User: The target is a DUF4402 domain-containing protein from Pseudoalteromonas.

Target sequence: MIKPILLLSAFYSVNALSQVTVLEPLSFGTIVVVENTPSSSITLLPSGTSSGTNIHIMRNGYPAELLFEGFGARVQINITDSGVHQPLTRINGGTAFTLDNIIYANSIVTNAYGMATLKIGGQLSASGDGQLYLDDNYSTTVEITIAY

Starting antibody Fv, with heavy (HC) and light (LC) chains each numbered sequentially: VH: QVQLQQSDAELVKPGASVKISCKASGYTFTSNEMHWVKQKPEQGLEWIGYIYPKQGQIKYNEKFKGKATLTADKSSSTAYMQLNSLTSEDSAVYFCKMIPPNYWGQGTTLTVSS VL: DIVMTQSQKFMSTSLGNRVSVTCKASQNIDKFVAWFQQKPGQSPKTLIYSFNYRHSGVPDRFTGSGSGTDFTLTINNVQSEDLAEYFCQQDYSDSDTFGGGTKLEIK

Folding the sequences together gives this model.
């Protein structure tokens, strides 16, 4: 069973009151790579809807969820990332997945309490070379940059 | 400690206007939204609008446009709501509510009676 | 506008029981709901705001939960002083849209 996970790091200018908390990392769930072809991929939307091509989903994943606090009321927060084309690997290496896309709203607006949430989806491709995937956790770290 | 002190109950005749005040103490008035809420007896809460003094922002519930006018005096940390052309349907308790951290005033009872 | 619906107008329970007051939003509001308690003749008191934060001085037997469109205020170990009406409000937009209220009777 294969468990692809994105670990998230947030980078932002910190004032004394603002904070970003990772409530959930992005998990693509538990999957089986039925066939490793150039079109083999899995997508998880911020809504939680997932789909795969040549990849069977045994257990559904979930989007990442970030909680923003202390940013002032009705403030627009702009979000970017460093994450496309990173490999998701096992600790011991071997065949990797490629992170093709990170799916999220480019901006969000805080409520009257200075709070907002962001859900982050993603898309992975298999290597496409017919290599077998070992049962393990596959992961990478994606950096999120916040401006406001 | 944040406190919201509203003006006293009003008894007025139909067709008149009234101005209800809400004085904030205990922190920075201009950095917070002041909301106004109507409650008729045995009925739910109805949002009227808000004023955000820092940016001069005002928003009304469409139902209350023309009925209510929201203002603020930064020097006295006081928000005001004026209600115009009063009818018996305007008889209610009116609350101010500051956000954040979501504090309520004590309410001002308005009675419109001939 | 976001409509908040409390389908149960009245609830009755006994001391020490657990009750759940429900609220449904007309659209996704993430976790941004507030809950208020109003006792007869008094102004509303904030219990829970945005996400699930208890307001200062609110006992921990009051908890908020839910996400998306379905939200619940749970009162554990109901006490006699919990006789009140309970309102939800969405904290998502800059409008204060309130539910119709749920009156809790304690026997």
């Amino acid at each position: 069973m294969i468990k692809p996970i994105l670990l998230l790091s947030a980078f932002y200018s910190v004032n004394a009151l603002s904070q970003v908390t990772v409530l959930e990392p992005l998990s693509f769930g538990t999957i089986v790579v039925v066939e490793n072809t150039p079109s083999s991929s899995i997508t998880l939307l911020p809504s939680g809807t997932s789909s795969g091509t040549n990849i069977h989903i045994m257990r559904n994943g979930y989007p990442a969820e970030l909680l923003f606090e202390g940013f002032g009321a009705r403030v627009q927060i702009n979000i970017t990332d460093s994450g496309v084309h990173q490999p998701l690997t096992r600790i011991n290496g071997g065949t990797a997945f490629t992170l093709d896309n990170i799916i999220y709203a480019n901006s969000i607006v805080t409520n009257a309490y200075g709070m907002a949430t962001l859900k982050i989806g993603g898309q992975l491709s298999a290597s496409g070379d017919g290599q077998l995937y070992l049962d393990d956790n596959y992961s990478t770290t994606v950096e999120i940059t916040i401006a406001y | 400690q944040v406190q919201l002190q509203q003006s006293d109950a009003e008894l007025v005749k139909p067709g008149a206007s009234v101005k209800i005040s809400c004085k904030a103490s205990g922190y920075t008035f201009t950095s917070n939204e002041m909301h106004w809420v109507k409650q008729k007896p045995e009925q739910g809460l109805e949002w009227i609008g808000y004023i955000y003094p820092k940016q001069g922002q005002i928003k009304y519930n469409e139902k209350f446009k023309g009925k209510a006018t929201l203002t603020a005096d930064k020097s006295s940390s006081t928000a005001y709501m004026q209600l115009n052309s009063l009818t018996s349907e305007d008889s209610a308790v009116y609350f101010c509510k500051m956000i954040p951290p979501n504090y309520w005033g004590q309410g001002t009872t308005l009675t419109v009676s001939s | 506008d976001i409509v908040m619906t409390q389908s149960q107008k009245f609830m009755s329970t006994s001391l020490g029981n657990r009750v759940s007051v429900t609220c449904k939003a007309s659209q996704n509001i993430d976790k941004f709901v507030a809950w208020f308690q109003q006792k007869p003749g008094q102004s509303p008191k904030t219990l829970i705001y945005s996400f699930n934060y208890r307001h200062s001085g609110v006992p921990d037997r009051f908890t908020g939960s839910g996400s998306g469109t379905d939200f619940t205020l749970t009162i554990n170990n109901v006490q006699s002083e919990d006789l009140a009406e309970y309102f939800c409000q969405q904290d998502y937009s800059d409008s204060d849209t309130f539910g119709g209220g749920t009156k809790l009777e304690i026997k």

Expert: Every structure and binding effect discussed here is a computed prediction, and none is measured.

User: What does LC S50D in CDR-L2 do?

Expert: The starting design has no reliable pose, so S50 has no known partner. With aspartate, predicted binding is weaker. The variant cannot be placed with confidence either, so contacts offer no explanation.

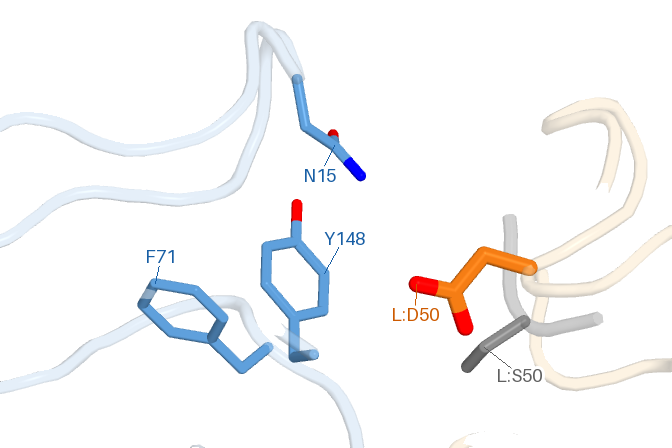
LC S50D near target N15, F71 and Y148, with the old binder laid onto the new pose, the old side chain gray, the new one orange and target residues blue. These views use one predicted model apiece and draw its polar contacts as dashes; the text goes by what most predictions agree on, which may be fewer bonds.

User: And LC D94T, in CDR-L3?

Expert: This removes a negative charge from a position whose contacts are also unknown. The substitution is predicted to be harmless but no help. The pose remains uncertain, and the starting design stays the current lead.

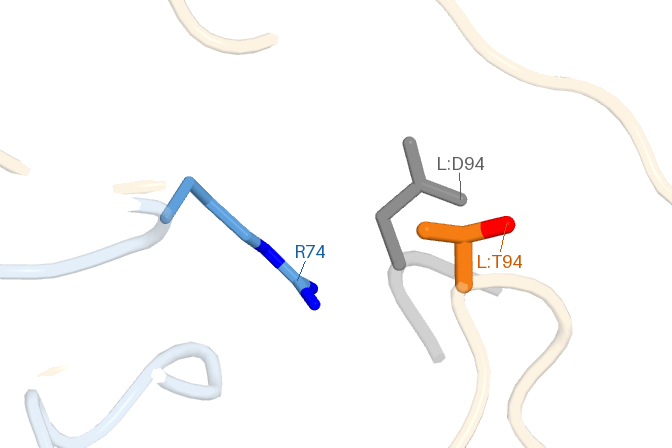
LC D94T beside target R74.

User: What about LC D91P in the same loop?

Expert: D91 has no dependable contacts to go by. The predicted effect is negative, again without a clear pose. Proline removes the carboxylate and constrains the backbone, and either change could be responsible.

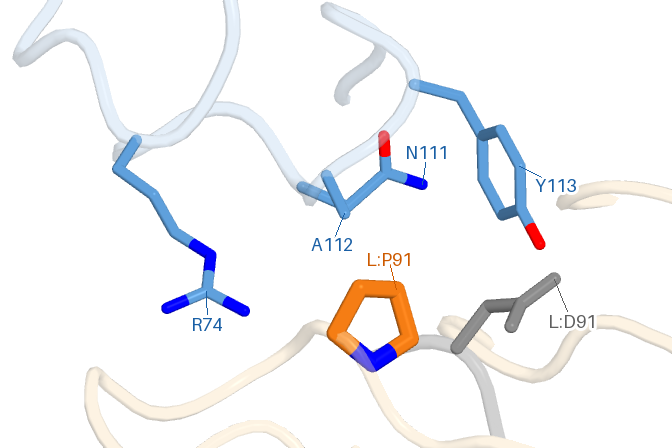
LC D91P with target R74, N111, A112 and Y113.

User: How does HC E33I with LC Y53G/D91S fare?

Expert: These remove acids from CDR-H1 and CDR-L3 and an aromatic ring from CDR-L2, all without established partners. Predicted affinity is lower. No trustworthy pose emerges, and the loss cannot be assigned to any one substitution.

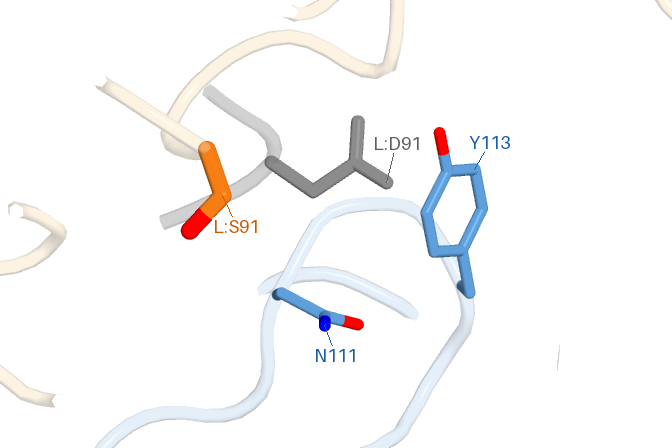
LC D91S with target N111 and Y113.

User: What happens with HC N102D?

Expert: N102, in CDR-H3, has no assignable contacts, and aspartate keeps its size while adding a negative charge. The result is a predicted gain, making this variant the current lead. There is now a credible pose, in which D102 hydrogen-bonds to and rests against Y113 in a target loop. A carboxylate is a stronger hydrogen-bond acceptor than an amide, which may help settle the antibody there.

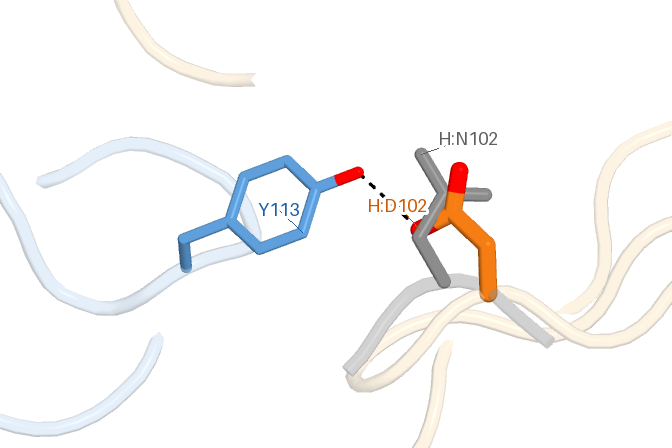
HC N102D beside target Y113.

User: On that lead, what does LC F32S do?

Expert: F32, in CDR-L1, lies against the target strand at M115, A116 and T117. Serine is predicted to be harmful. It makes no lasting contact, and the hydrogen bonds from LC D30 to target T117 and LC Y53 to target E69 disappear, although D30 also escapes the like charge of target E65. Removing the ring probably leaves the strand without a nonpolar partner and loosens the neighboring contacts.

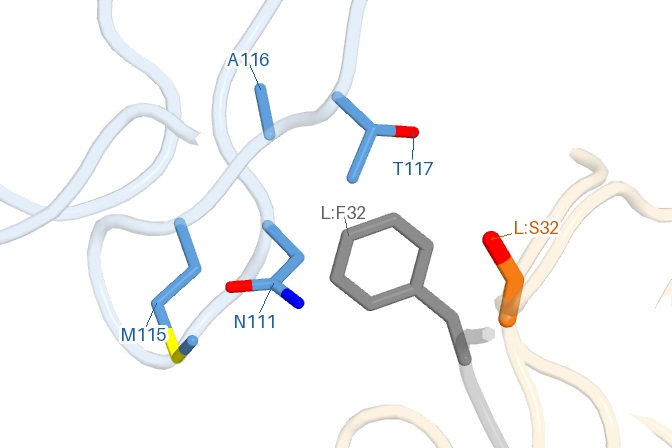
LC F32S with target N111, M115, A116 and T117.

User: And its neighbor, LC K31I?

Expert: K31 leans on target L23. With isoleucine, predicted binding is about the same, so the current lead is retained. I31 touches target T117 instead, apparently trading one packing contact for another of similar value.

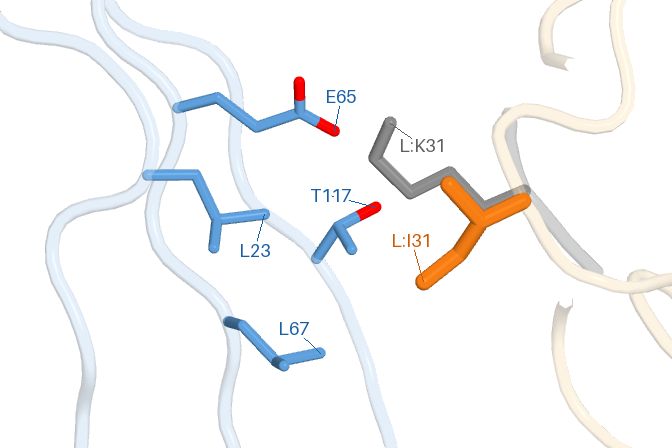
LC K31I with target L23, E65, L67 and T117.

User: What about HC I99F in CDR-H3?

Expert: I99 nestles against target A112 and Y113. Phenylalanine brings a large predicted loss, and the pose becomes unreliable. Both side chains are hydrophobic, so shape is the likely problem: the longer, rigid ring may not fit against this target loop.

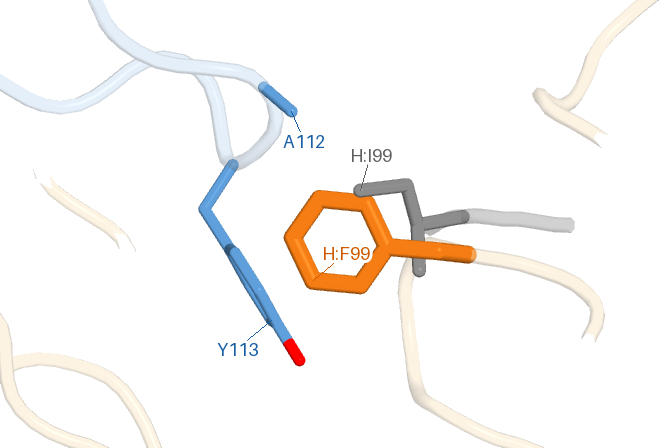
HC I99F with target A112 and Y113.

User: How does HC P53L with LC I29V/S95T compare?

Expert: These sit in CDR-H2, CDR-L1 and CDR-L3, and none consistently touches the target. The predicted effect is neutral, and the substitutions are not kept. The new residues also stay off the target. HC Y52 loses its contact with target R74 at no evident net cost.

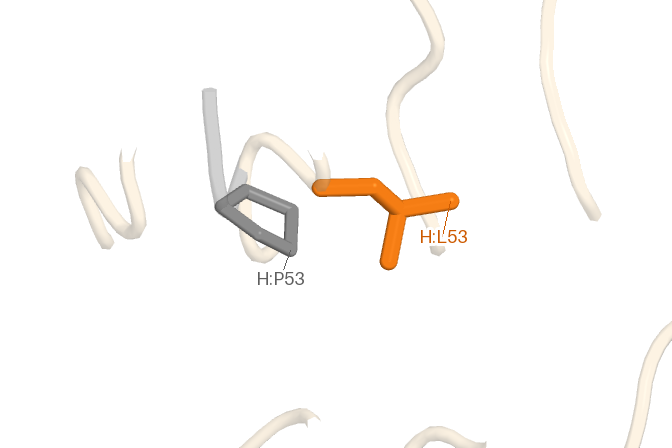
HC P53L, with no target residue close enough to be drawn.

User: And HC H35Y with LC S50A/D91F?

Expert: HC H35, in CDR-H1, grazes target R74. LC S50 hydrogen-bonds to target N111 and packs against M115, while LC D91 brushes target N111 and Y113. Predicted binding is much weaker, with no dependable pose left. Losing the serine hydroxyl while adding bulky rings could both break a hydrogen bond and crowd the interface, but the effects cannot be separated.

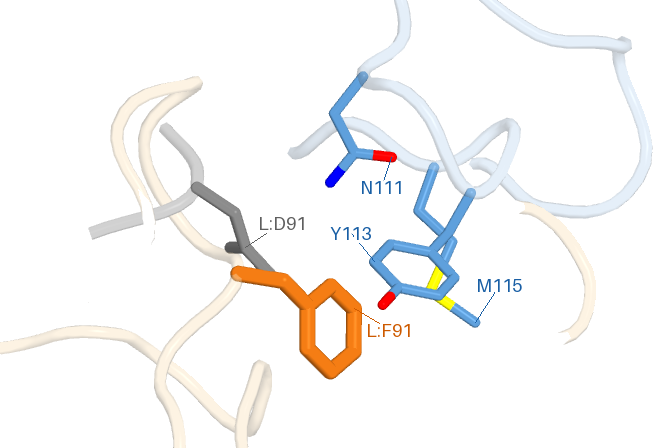
LC D91F with target N111, Y113 and M115.

User: What does HC Q57R do?

Expert: Q57, in CDR-H2, makes only glancing contact with target R74. Predicted affinity is higher, and the variant becomes the current lead, carrying HC Q57R/N102D. R57 packs against R74, while HC Y52 loses that contact. This puts like charges close together, but arginines can stack, and nearby antibody acids may offset the repulsion. That explanation is tentative.

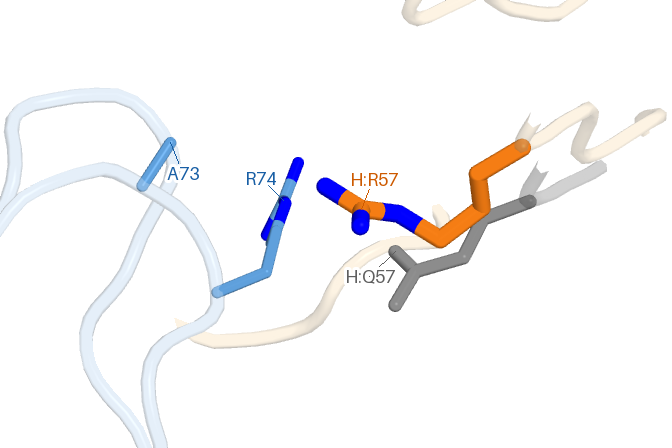
HC Q57R with target A73 and R74.

User: What about HC R57Y with LC D30N/D94F?

Expert: HC R57 and LC D94 both lie against target R74. LC D30 touches and hydrogen-bonds to target T117, close to the like-charged E65. The predicted effect is strongly negative, and the variant cannot be confidently placed. Putting aromatic rings around R74 may disrupt its surroundings, and asparagine may bond less well to T117. No single substitution can be blamed.

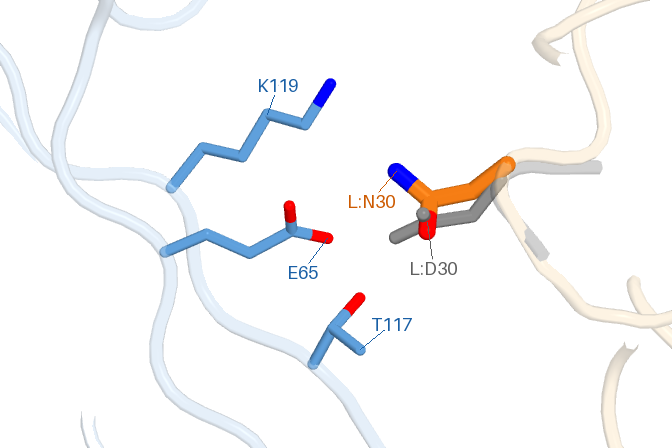
LC D30N with target E65, T117 and K119, the variant laid onto the earlier design's pose.

User: And HC D102F?

Expert: D102 hydrogen-bonds to target Y113 and packs against it. Here predicted binding is weaker. F102 still touches Y113 but hydrogen-bonds through its backbone. HC P100 gains contact with target A112, while HC E33 and R57 lose their packing on target R74 and LC D91 loses its packing on Y113. The ring seems to shift the interface. Since aspartate outperforms both asparagine and phenylalanine in the predictions, its carboxylate probably matters.

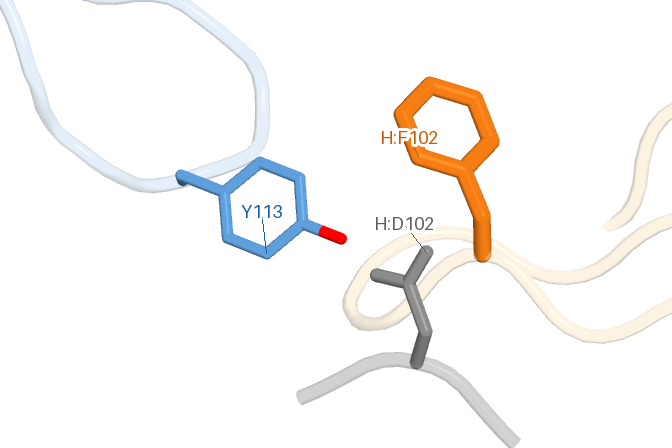
HC D102F beside target Y113.

User: What happens with HC T28N and LC K31I/F32S?

Expert: HC T28, in CDR-H1, has no persistent target contact. In the current lead, LC K31 just reaches target E65, and LC F32 covers target M115, A116 and T117. Together the substitutions give a large predicted gain, and this variant becomes the current lead.

I31 takes over the packing on M115, A116 and T117, while S32 touches and hydrogen-bonds to target N111. LC D30 gains a hydrogen bond to the T117 backbone and is no longer close to E65. LC D91 gains a backbone hydrogen bond to target R74 and packs on N111. HC N28 stays off the target.

Separately, F32S is predicted to be harmful and K31I neutral. A plausible reading is that removing the ring lets isoleucine reach the strand, while isoleucine supplies the packing that serine cannot. However, those single substitutions lack HC Q57R, and T28N is never tested alone, so the pair's share of the gain is uncertain.

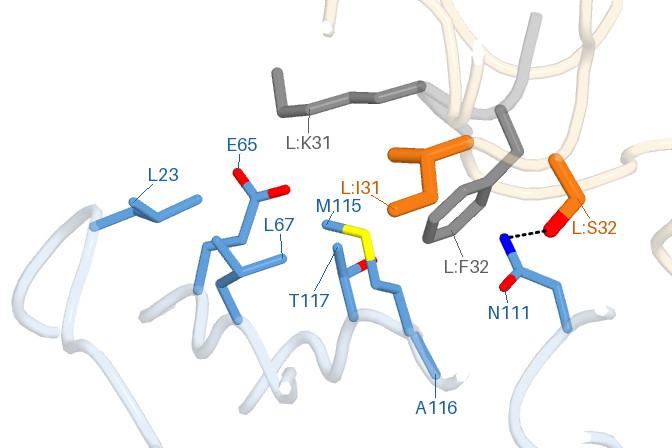
LC K31I/F32S with target L23, E65, L67, N111, M115, A116 and T117.

User: Which design is best overall?

Expert: It is the one with HC T28N/Q57R/N102D and LC K31I/F32S. Its predicted binding is much stronger than that of the starting design, and its interface is modelled with confidence.

Final sequence: VH: QVQLQQSDAELVKPGASVKISCKASGYNFTSNEMHWVKQKPEQGLEWIGYIYPKQGRIKYNEKFKGKATLTADKSSSTAYMQLNSLTSEDSAVYFCKMIPPDYWGQGTTLTVSS VL: DIVMTQSQKFMSTSLGNRVSVTCKASQNIDISVAWFQQKPGQSPKTLIYSFNYRHSGVPDRFTGSGSGTDFTLTINNVQSEDLAEYFCQQDYSDSDTFGGGTKLEIK

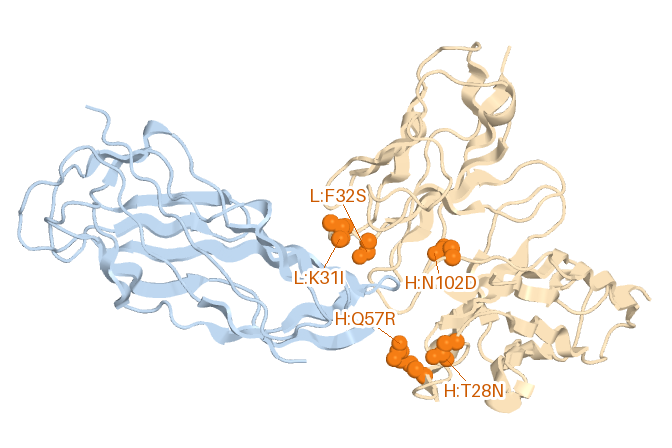
The whole final complex, with the target pale blue, the binder pale orange and side chains that differ from the start shown as orange spheres.

User: What does this target want from a binder?

Expert: The predictions favor a binder that engages target R74 and the stretch from N111 to T117. Around R74 they favor acids: HC E33, LC D94 and LC D96 form salt bridges with it in the final model, though none is individually shown to be essential. HC R57 packs alongside, and LC D91 and S93 add backbone hydrogen bonds.

At target Y113, the favored partners are aspartate at HC 102 and a compact hydrophobe, isoleucine, at HC 99, with further packing from HC P100 and LC framework residue Y49. Target N111 suits small hydrogen-bonding side chains, the serines at LC 32 and 50. LC D91 lies against target N111, A112 and Y113 and hydrogen-bonds to the A112 backbone. The target strand from M115 to T117 suits nonpolar cover from LC I31, with LC Y53 against M115 and LC D30 hydrogen-bonding to T117.

The predictions argue against phenylalanine at HC 99 or 102, and against shrinking LC 32 without another hydrophobe to cover the strand. They also disfavor LC S50D and D91P, at least in the starting design. Every variant that replaces LC D91 shows a predicted loss, and so do the combinations that put aromatic rings around target R74, although most of these change several residues at once.